# A nanobody interface with a HigB toxin

The target is a type II toxin-antitoxin system HigB family toxin from Terriglobia.

Target sequence: MNLISRRGLTQAAKAQRVDSATVAELDLWYKTTRAAWTNLLDVRQNFGSADQVGHLLVFNIRHNRYRLIAFVAYPKQTLYVKALLTHKEYERKEWMKWA

Starting nanobody, numbered sequentially rather than by an antibody scheme: EVQLVESGGGVVQPGRSLRLSCAASGFFFDFSIFHWVRQAPGKGLEWIGNILDEGNTNYNPSLKSLVTISRDDSTNTLYLQMNSLRAEDTAIYYCARTYFTDTPRRASRGGFQSWGKGTLVTVSS

Co-folded model of the target and the binder:
């Protein structure tokens, strides 16, 4: 997958004022997204707890402390980071408007 | 795998300028603060300066007028421009990185995520 919004990932991390351990996990997430995913089952080979809601992939970061929300276009092999949400923000479900 | 590879070292005459490069791979470049550090023969590590993820720089006050650090996020490359070189600038020059979440206040070997192998600069007639 090609991350088409590199600045979006940095901005998402900064918006949450994440610590170094979270940055390290997001760095590993980025490296792992270089795999060729064609569906959610492929994504789950790398991220077993990943979910898909419409065109959105939802990843757990730091166990359940954060949810990384990314738009996916499998035919184009592209990802677009929408937000990094805390558990509390995720439960508000406002991110679903992007689905 | 994480790699930082310095280049551009060599023998240079006093009073000349030199530009070093550091090619980075195996990590998300945009999360990193990058540092230049040097070690003269028989001396400890000397911090030269850093460049933040947003492009701001901080320099060792003793070197500030002689050095410039830049980054090119599109090519994942760091640069160190050194001017008015002196024999005292003979050293192995390293690039190193930390995450943007770290406080970039001094050279500390225990505080860096990764280091390059270095490039030797010899200032000699």
């Amino acid at each position: 997958m090609n991350l088409i919004s590199r600045r979006g990932l940095t901005q998402a991390a900064k918006a949450q004022r994440v610590d170094s351990a979270t940055v390290a996990e997001l760095d590993l997430w980025y490296k792992t997204t270089r795999a060729a995913w064609t569906n959610l089952l492929d994504v789950r080979q790398n991220f077993g707890s990943a979910d898909q809601v419409g065109h959105l992939l939802v990843f757990n970061i730091r166990h359940n402390r954060y949810r990384l929300i990314a738009f996916v276009a499998y035919p184009k092999q592209t990802l677009y980071v929408k937000a990094l949400l805390t558990h509390k923000e995720y439960e508000r479900k406002e991110w679903m408007k992007w689905a | 795998e994480v790699q930082l590879v310095e280049s551009g070292g060599g023998v240079v005459q006093p009073g000349r300028s030199l530009r070093l490069s550091c090619a980075a791979s195996g990590f998300f470049f945009d999360f990193s603060i990058f540092h230049w550090v040097r070690q003269a023969p028989g001396k400890g590590l000397e911090w030269i300066g850093n460049i933040l993820d947003e492009g701001n720089t901080n320099y060792n006050p003793s070197l500030k007028s002689l050095v410039t650090i830049s980054r090119d996020d599109s090519t994942n490359t760091l640069y160190l421009q050194m001017n008015s070189l002196r024999a005292e600038d003979t050293a192995i020059y390293y690039c190193a990185r930390t995450y943007f979440t770290d406080t970039p206040r001094r050279a500390s070997r225990g505080g860096f995520q990764s280091w390059g192998k270095g490039t030797l600069v010899t200032v000699s007639s």

All structures and outcomes here are computed predictions about the interface, not measurements.

## CDR1 and CDR3 against the target's helices

The first candidate changes the binder's phenylalanine 28 to glutamate and threonine 101 to serine, and predicted affinity falls sharply. In the parent sequence, the best design so far, Phe28 of the CDR1 loop rests against target Arg6, Leu9 and Tyr30, while Thr101 in CDR3 touches target Asp19 and hydrogen-bonds to Ser20. A charge may suit that largely nonpolar CDR1 site poorly, but the candidate has no reliable pose to confirm it.

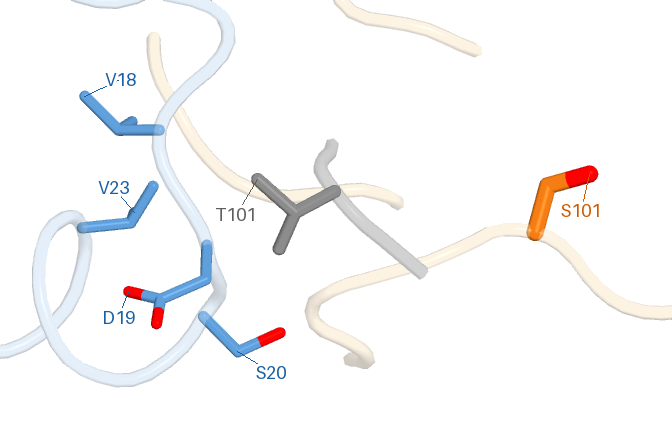
Threonine 101 to serine, overlaid on the parent's pose, with the old side chain gray, the new one orange and target residues, including Asp19 and Ser20, blue. Throughout, dashed lines are the polar contacts of just the one model drawn; the description keeps to bonds found in a majority of the models.

Next come phenylalanine 27 to tyrosine and phenylalanine 28 to methionine; modelled binding drops. Binder Phe27 only grazes target Asp27, so losing the well-packed ring at 28 seems the likelier cause, though the new contacts are uncertain.

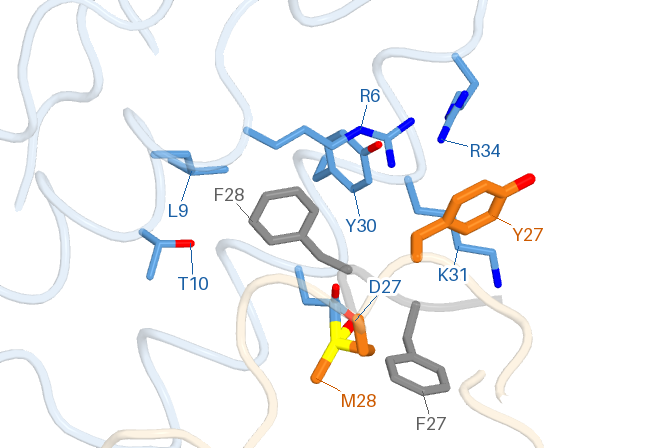
Phenylalanine 27 to tyrosine and phenylalanine 28 to methionine, near target Leu9, Asp27 and Tyr30.

Changing aspartate 30 to serine and tyrosine 99 to proline is predicted to hurt binding badly. Binder Asp30 forms a salt bridge with target Arg6, and binder Tyr99 lies along target Val23, Ala24 and Asp27, hydrogen-bonding to the last. No dependable complex emerges, but serine lacks the charge, and proline removes the aromatic ring and may distort CDR3.

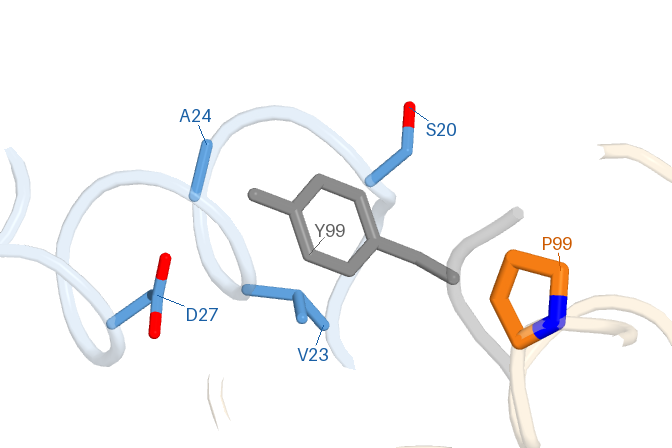
Tyrosine 99 to proline, beside target Val23, Ala24 and Asp27.

The candidate with tyrosine 99 to leucine and phenylalanine 100 to valine performs worse than the parent sequence in prediction. Both original rings touch target Val23, and Phe100 also meets target Lys14. The new placement is unresolved, but hydrophobic character alone may not replace their size and shape.

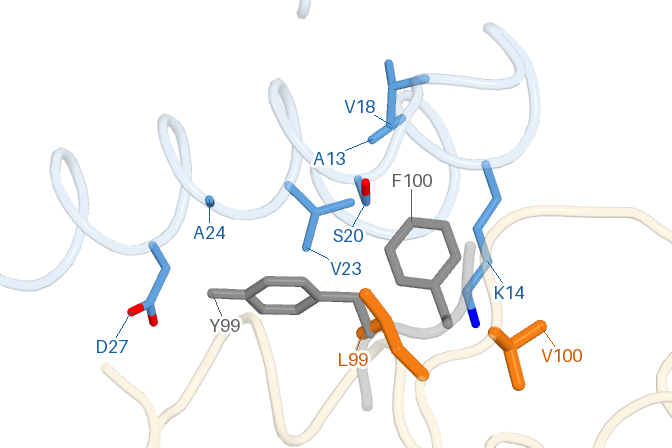
Tyrosine 99 to leucine and phenylalanine 100 to valine, near target Lys14, Val23 and Asp27.

With phenylalanine 28 to tyrosine and tyrosine 99 to asparagine, computed affinity goes down. Position 28 keeps a ring, while 99 gives up the one that covers the target helix around Val23. That is the more drastic chemical change, but without a trustworthy pose either could be responsible.

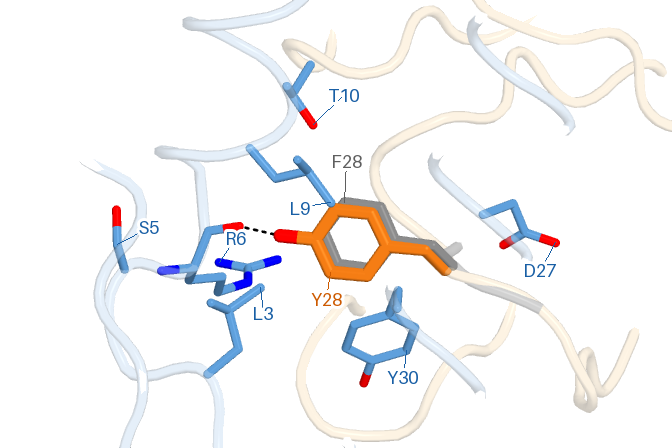
Phenylalanine 28 to tyrosine, among target Arg6, Leu9 and Tyr30.

Another candidate tries tyrosine 99 to histidine and phenylalanine 100 to leucine; predicted binding weakens. Smaller side chains may cover target Val23 and its neighbours less fully, although where they settle is unclear.

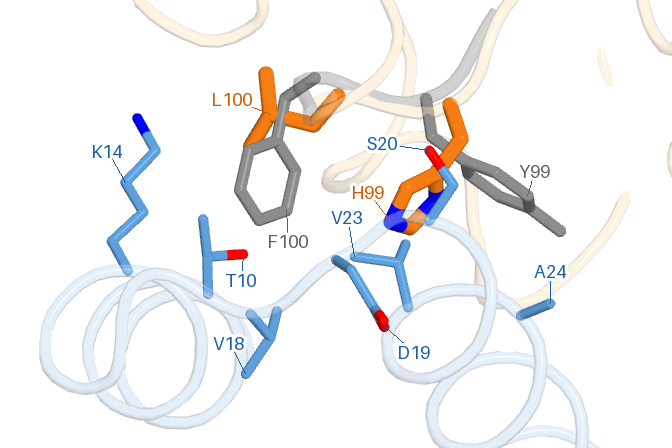
Tyrosine 99 to histidine and phenylalanine 100 to leucine, overlaid on the parent's pose near target Lys14, Val23 and Ala24.

## Phe31 and the CDR2 edge

The combination of phenylalanine 31 to serine and aspartate 53 to glutamate is expected to damage binding severely. Binder Phe31 nestles between two target helices, against Leu9, Thr10, Ala13, Val23, Leu26 and Asp27, while Asp53 in CDR2 pairs with target Lys14. The candidate cannot be placed with confidence, but little serine would plausibly leave that mostly hydrophobic pocket unfilled.

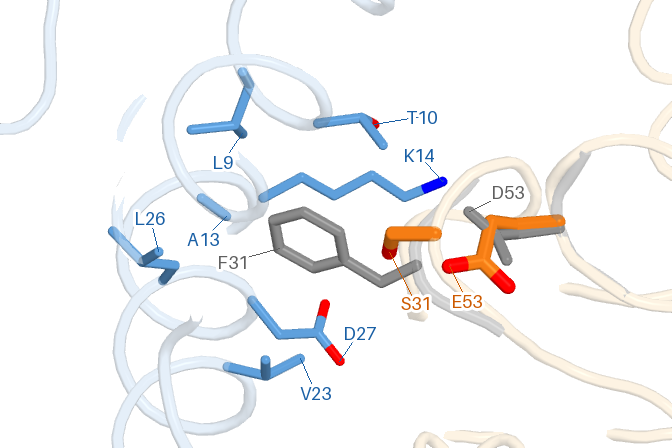
Phenylalanine 31 to serine and aspartate 53 to glutamate, overlaid on the parent's pose near target Leu9, Lys14 and Leu26.

A variant carrying phenylalanine 28 to tryptophan and glutamate 54 to aspartate is predicted to trail the parent sequence. Binder Glu54 only brushes target Lys14. Tryptophan might be too bulky beside target Leu9 and Tyr30, though no firm structure shows a clash.

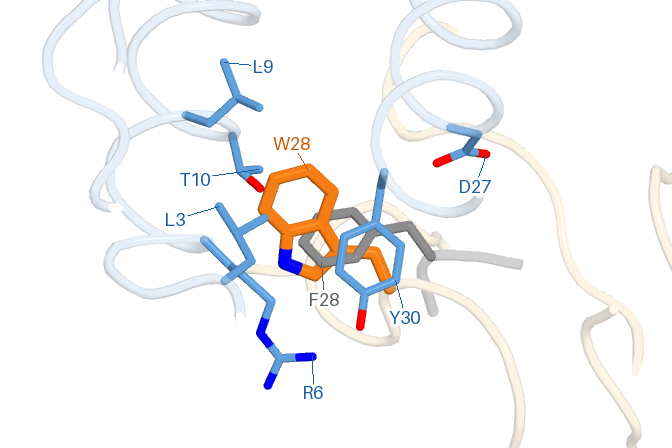
Phenylalanine 28 to tryptophan, beside target Arg6, Leu9 and Tyr30.

For phenylalanine 31 to histidine with glutamate 54 to arginine, modelled affinity is down steeply. The geometry is uncertain, but both have a possible cost: histidine brings polarity to a greasy pocket, and arginine puts a positive charge near target Lys14.

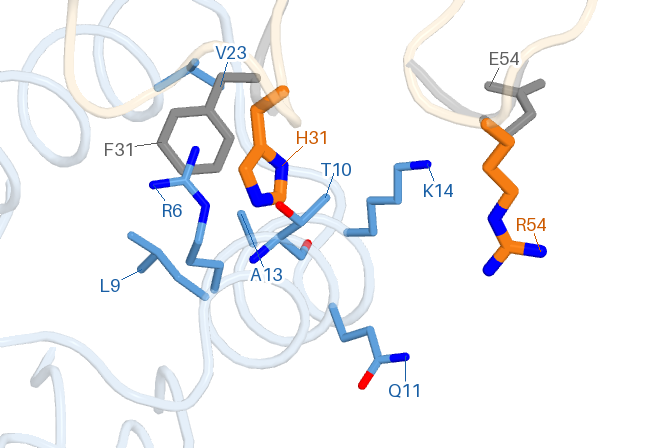
Phenylalanine 31 to histidine and glutamate 54 to arginine, overlaid on the parent's pose near target Leu9, Lys14 and Val23.

The next pair is phenylalanine 31 to methionine and arginine 97 to tyrosine; computed binding declines. Binder Arg97 has only marginal contact with target Asp27. Flexible methionine may fill the pocket less well than a flat ring, but the pose is too doubtful to say.

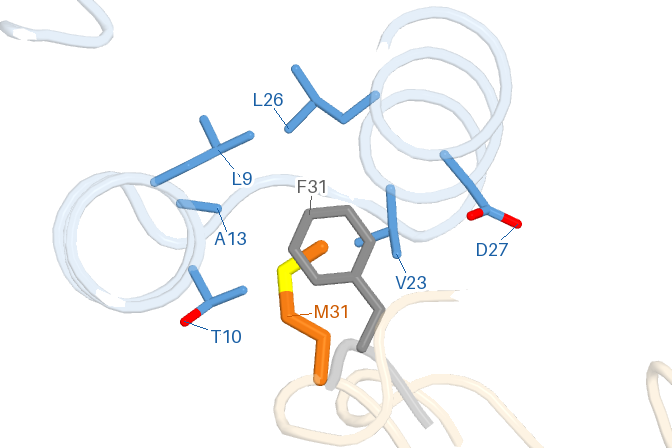
Phenylalanine 31 to methionine, among target Leu9, Ala13, Val23 and Leu26.

Switching phenylalanine 28 to tryptophan and aspartate 53 to glutamine greatly hurts predicted binding. The bulky ring returns, now with a neutral residue replacing the salt-bridge partner of target Lys14. This loss exceeds that of the earlier tryptophan candidate, but the second substitutions differ and neither complex is reliable enough to explain why.

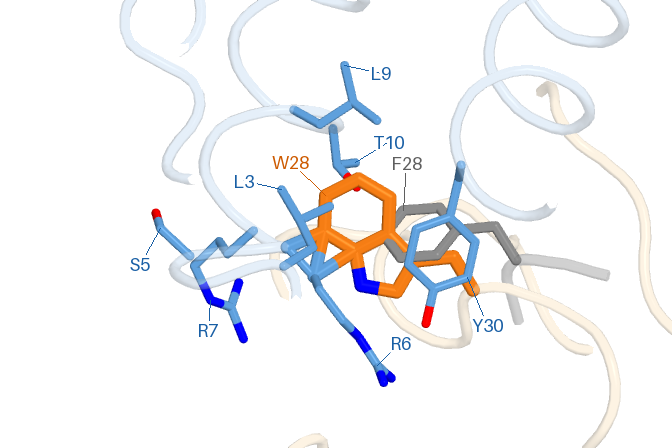
Phenylalanine 28 to tryptophan, near target Arg6, Arg7, Leu9 and Tyr30.

## The aromatic residues of CDR1

The variant with phenylalanine 27 to lysine and phenylalanine 31 to serine is modelled as far worse than the parent sequence. It too lacks a credible binding mode. Both Ser31 candidates fare very poorly, which suggests, without isolating it, that the ring between the target helices matters.

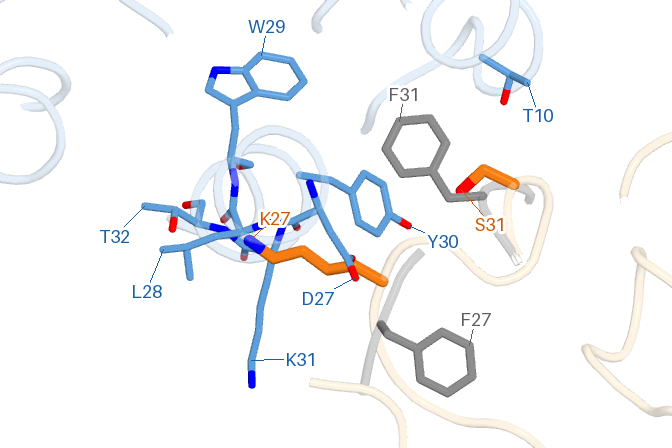
Phenylalanine 27 to lysine and phenylalanine 31 to serine, overlaid on the parent's pose near target Thr10, Asp27 and Tyr30.

With phenylalanine 28 to tyrosine and phenylalanine 100 to lysine, predicted affinity plunges. Binder Phe100 leans on target Lys14 and Val23, so a lysine there could both lose nonpolar contact and face a like charge. The modelled complex is too unsettled to check this.

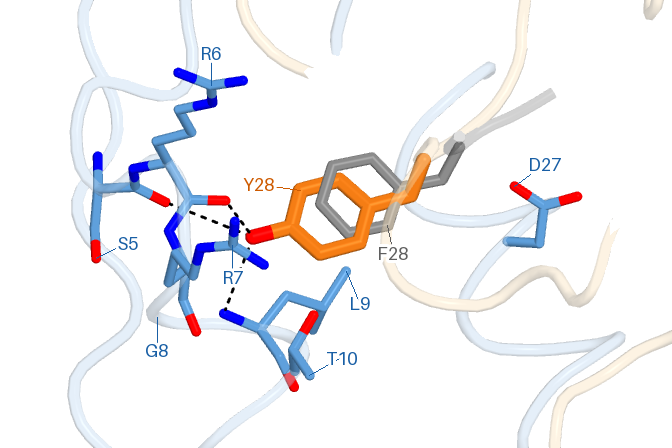
Phenylalanine 28 to tyrosine, near target Arg6, Leu9 and Asp27.

The following candidate has phenylalanine 28 to glutamate and phenylalanine 31 to tyrosine; expected affinity is lower. Both original rings touch target Leu9, and both replacements add polarity. Burying a carboxylate or hydroxyl without a partner is costly, a possible explanation that the uncertain pose cannot verify.

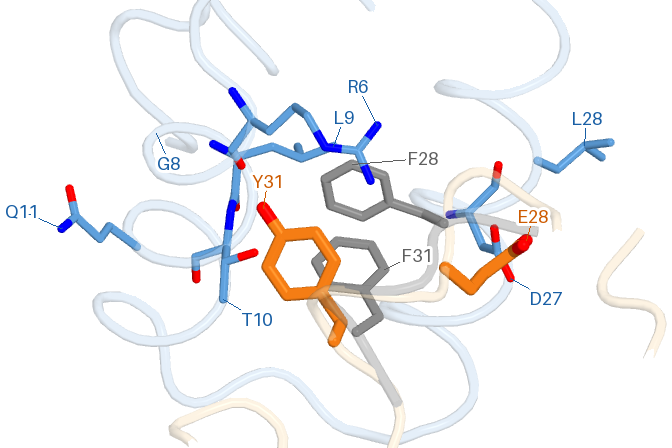
Phenylalanine 28 to glutamate and phenylalanine 31 to tyrosine, overlaid on the parent's pose near target Arg6, Leu9 and Asp27.

Changing phenylalanine 28 to tyrosine and aspartate 102 to glutamate helps predicted binding, and this candidate becomes the parent sequence. Binder Tyr28 still meets target Leu9 and Tyr30 and keeps its backbone hydrogen bond to Asp27. It also reaches target Leu3, and trades packing against Arg6 for a hydrogen bond to that residue's backbone. Binder Glu102 bonds to target Ser20, as the aspartate did.

Elsewhere, binder Asp53 gains a salt bridge and a backbone hydrogen bond with target Arg7, and Phe100 reaches target Thr10, while Phe31 loses target Ala13 and Thr101 loses target Asp19. Neither substitution can take sole credit, but the result suggests that the earlier Tyr28 candidates suffered from their changes at 99 and 100.

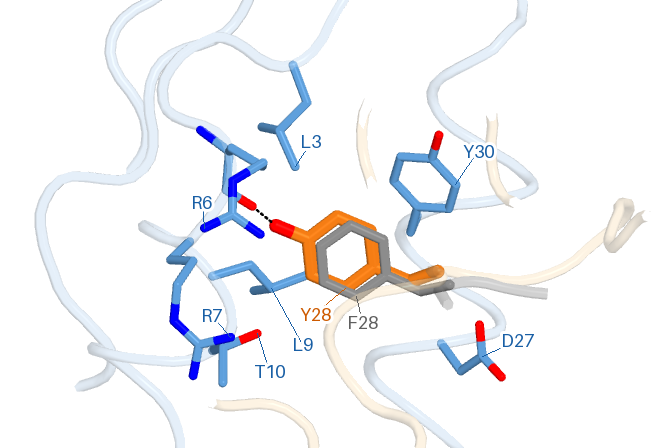
Phenylalanine 28 to tyrosine, among target Leu3, Arg6, Leu9 and Tyr30.

## Around target Asp27, Arg7 and Lys14

The candidate with serine 32 to tyrosine and aspartate 53 to asparagine is predicted to perform far better than the parent sequence, and both substitutions are carried forward. Binder Ser32 had no consistent contact, whereas the longer Tyr32 lies against target Asp27 and hydrogen-bonds to it. Binder Tyr99 gives up both of those roles and now rests on target Ser20, while Phe100 leaves target Thr10.

Neutral Asn53 retains the backbone hydrogen bond to target Arg7 but loses the salt bridges to Arg7 and Lys14. The added ring may outweigh that loss, since exposed salt bridges often contribute little, although the two substitutions are never tested apart.

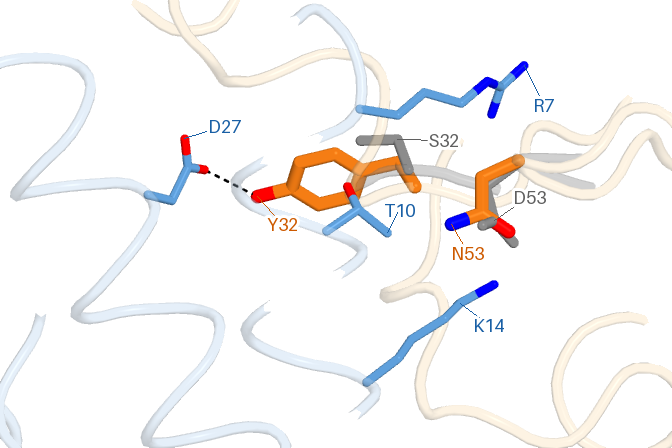
Serine 32 to tyrosine and aspartate 53 to asparagine, beside target Arg7, Lys14 and Asp27.

With tyrosine 28 to isoleucine and glutamate 54 to aspartate, computed affinity falls a long way. Binder Ile28 keeps the backbone bond to target Asp27 and the contact with Tyr30, but loses Leu9 and the hydrogen bond to Arg6's backbone. Binder Glu54 skimmed target Arg7 and Lys14, and Asp54 finds no lasting partner here. Binder Asp30 also loses a hydrogen bond to target Thr10, and framework Asp73 parts from target Arg6. A short, branched side chain probably cannot span the site as the ring does.

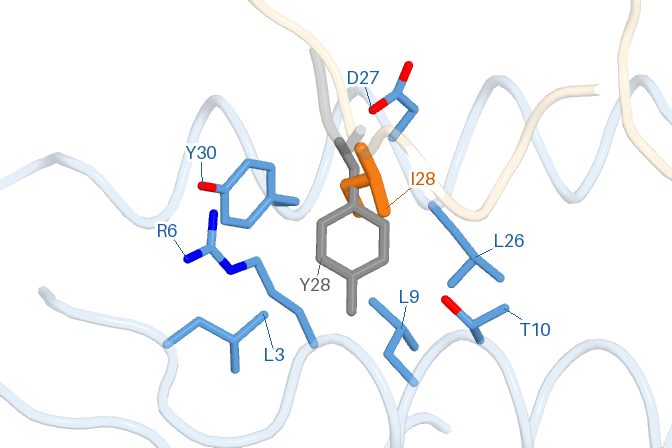
Tyrosine 28 to isoleucine, near target Arg6, Leu9 and Tyr30.

Next are arginine 97 to methionine and threonine 101 to aspartate; modelled binding drops heavily. The pair removes a positive charge near target Asp27 and replaces the hydrogen-bond partner of target Ser20 with an acid close to target Asp19. Repulsion is plausible, but there is no dependable structure to show it.

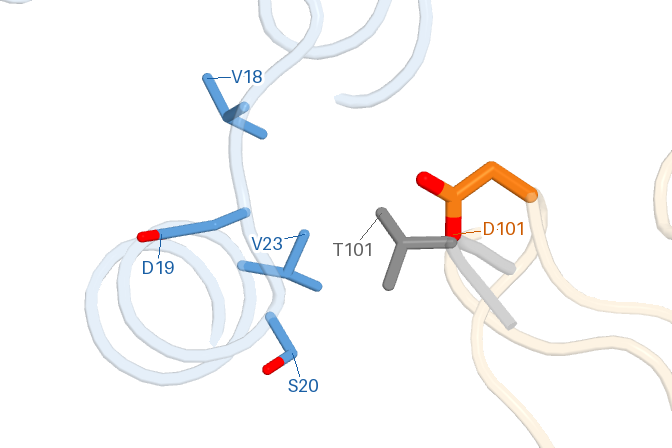
Threonine 101 to aspartate, beside target Asp19 and Ser20.

Switching leucine 52 to aspartate and glutamate 54 to aspartate improves predicted binding, and both are kept. Binder Asp54 forms salt bridges with target Arg7 and Lys14, which the glutamate hardly touched, though Tyr28 loses its hydrogen bond to the backbone of target Arg6. Position 52 makes no stable contact before or after; it might shape the loop or add attraction toward this positive patch. Asp54 also appeared in two losing candidates, both with substitutions at 28, so any benefit seems to depend on its surroundings.

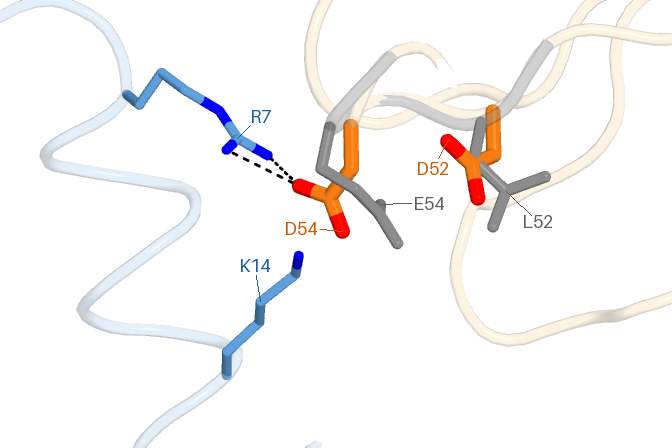
Leucine 52 to aspartate and glutamate 54 to aspartate, near target Arg7 and Lys14.

## The whole interface

That last candidate is the best overall, with a confidently modelled interface and far better predicted binding than the start. It carries six substitutions, giving Tyr28, Tyr32, Asp52, Asn53, Asp54 and Glu102.

Final nanobody: EVQLVESGGGVVQPGRSLRLSCAASGFYFDFYIFHWVRQAPGKGLEWIGNIDNDGNTNYNPSLKSLVTISRDDSTNTLYLQMNSLRAEDTAIYYCARTYFTETPRRASRGGFQSWGKGTLVTVSS

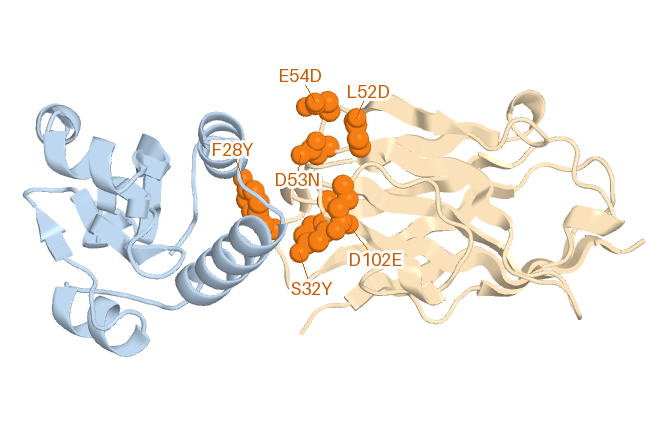
The final complex, with the target pale blue, the binder pale orange and the side chains that differ from the start as orange spheres.

The predictions favor an aromatic core on the binder. Phe31 fills the pocket lined by target Leu9, Ala13, Val23 and Leu26, Tyr28 covers target Leu9 and Tyr30, and Tyr32 engages target Asp27. From CDR3, Tyr99 and Phe100 both press on target Val23.

Around that core, they favor acids facing the target's positive edge: binder Asp30 pairs with target Arg7, Asp54 with target Arg7 and Lys14, and framework Asp73 with target Arg6. Position 53 can be neutral, as it keeps its backbone hydrogen bond, and a threonine at 101 suits target Ser20.

Because substitutions always come in pairs, what to avoid is an inference. The predictions disfavor replacing Phe31, shrinking the rings at 99 and 100, and putting tryptophan or a nonaromatic residue at 28. They also argue against like charges meeting, whether a positive residue at 54 or 100 near target Lys14 or an acid at 101 near target Asp19.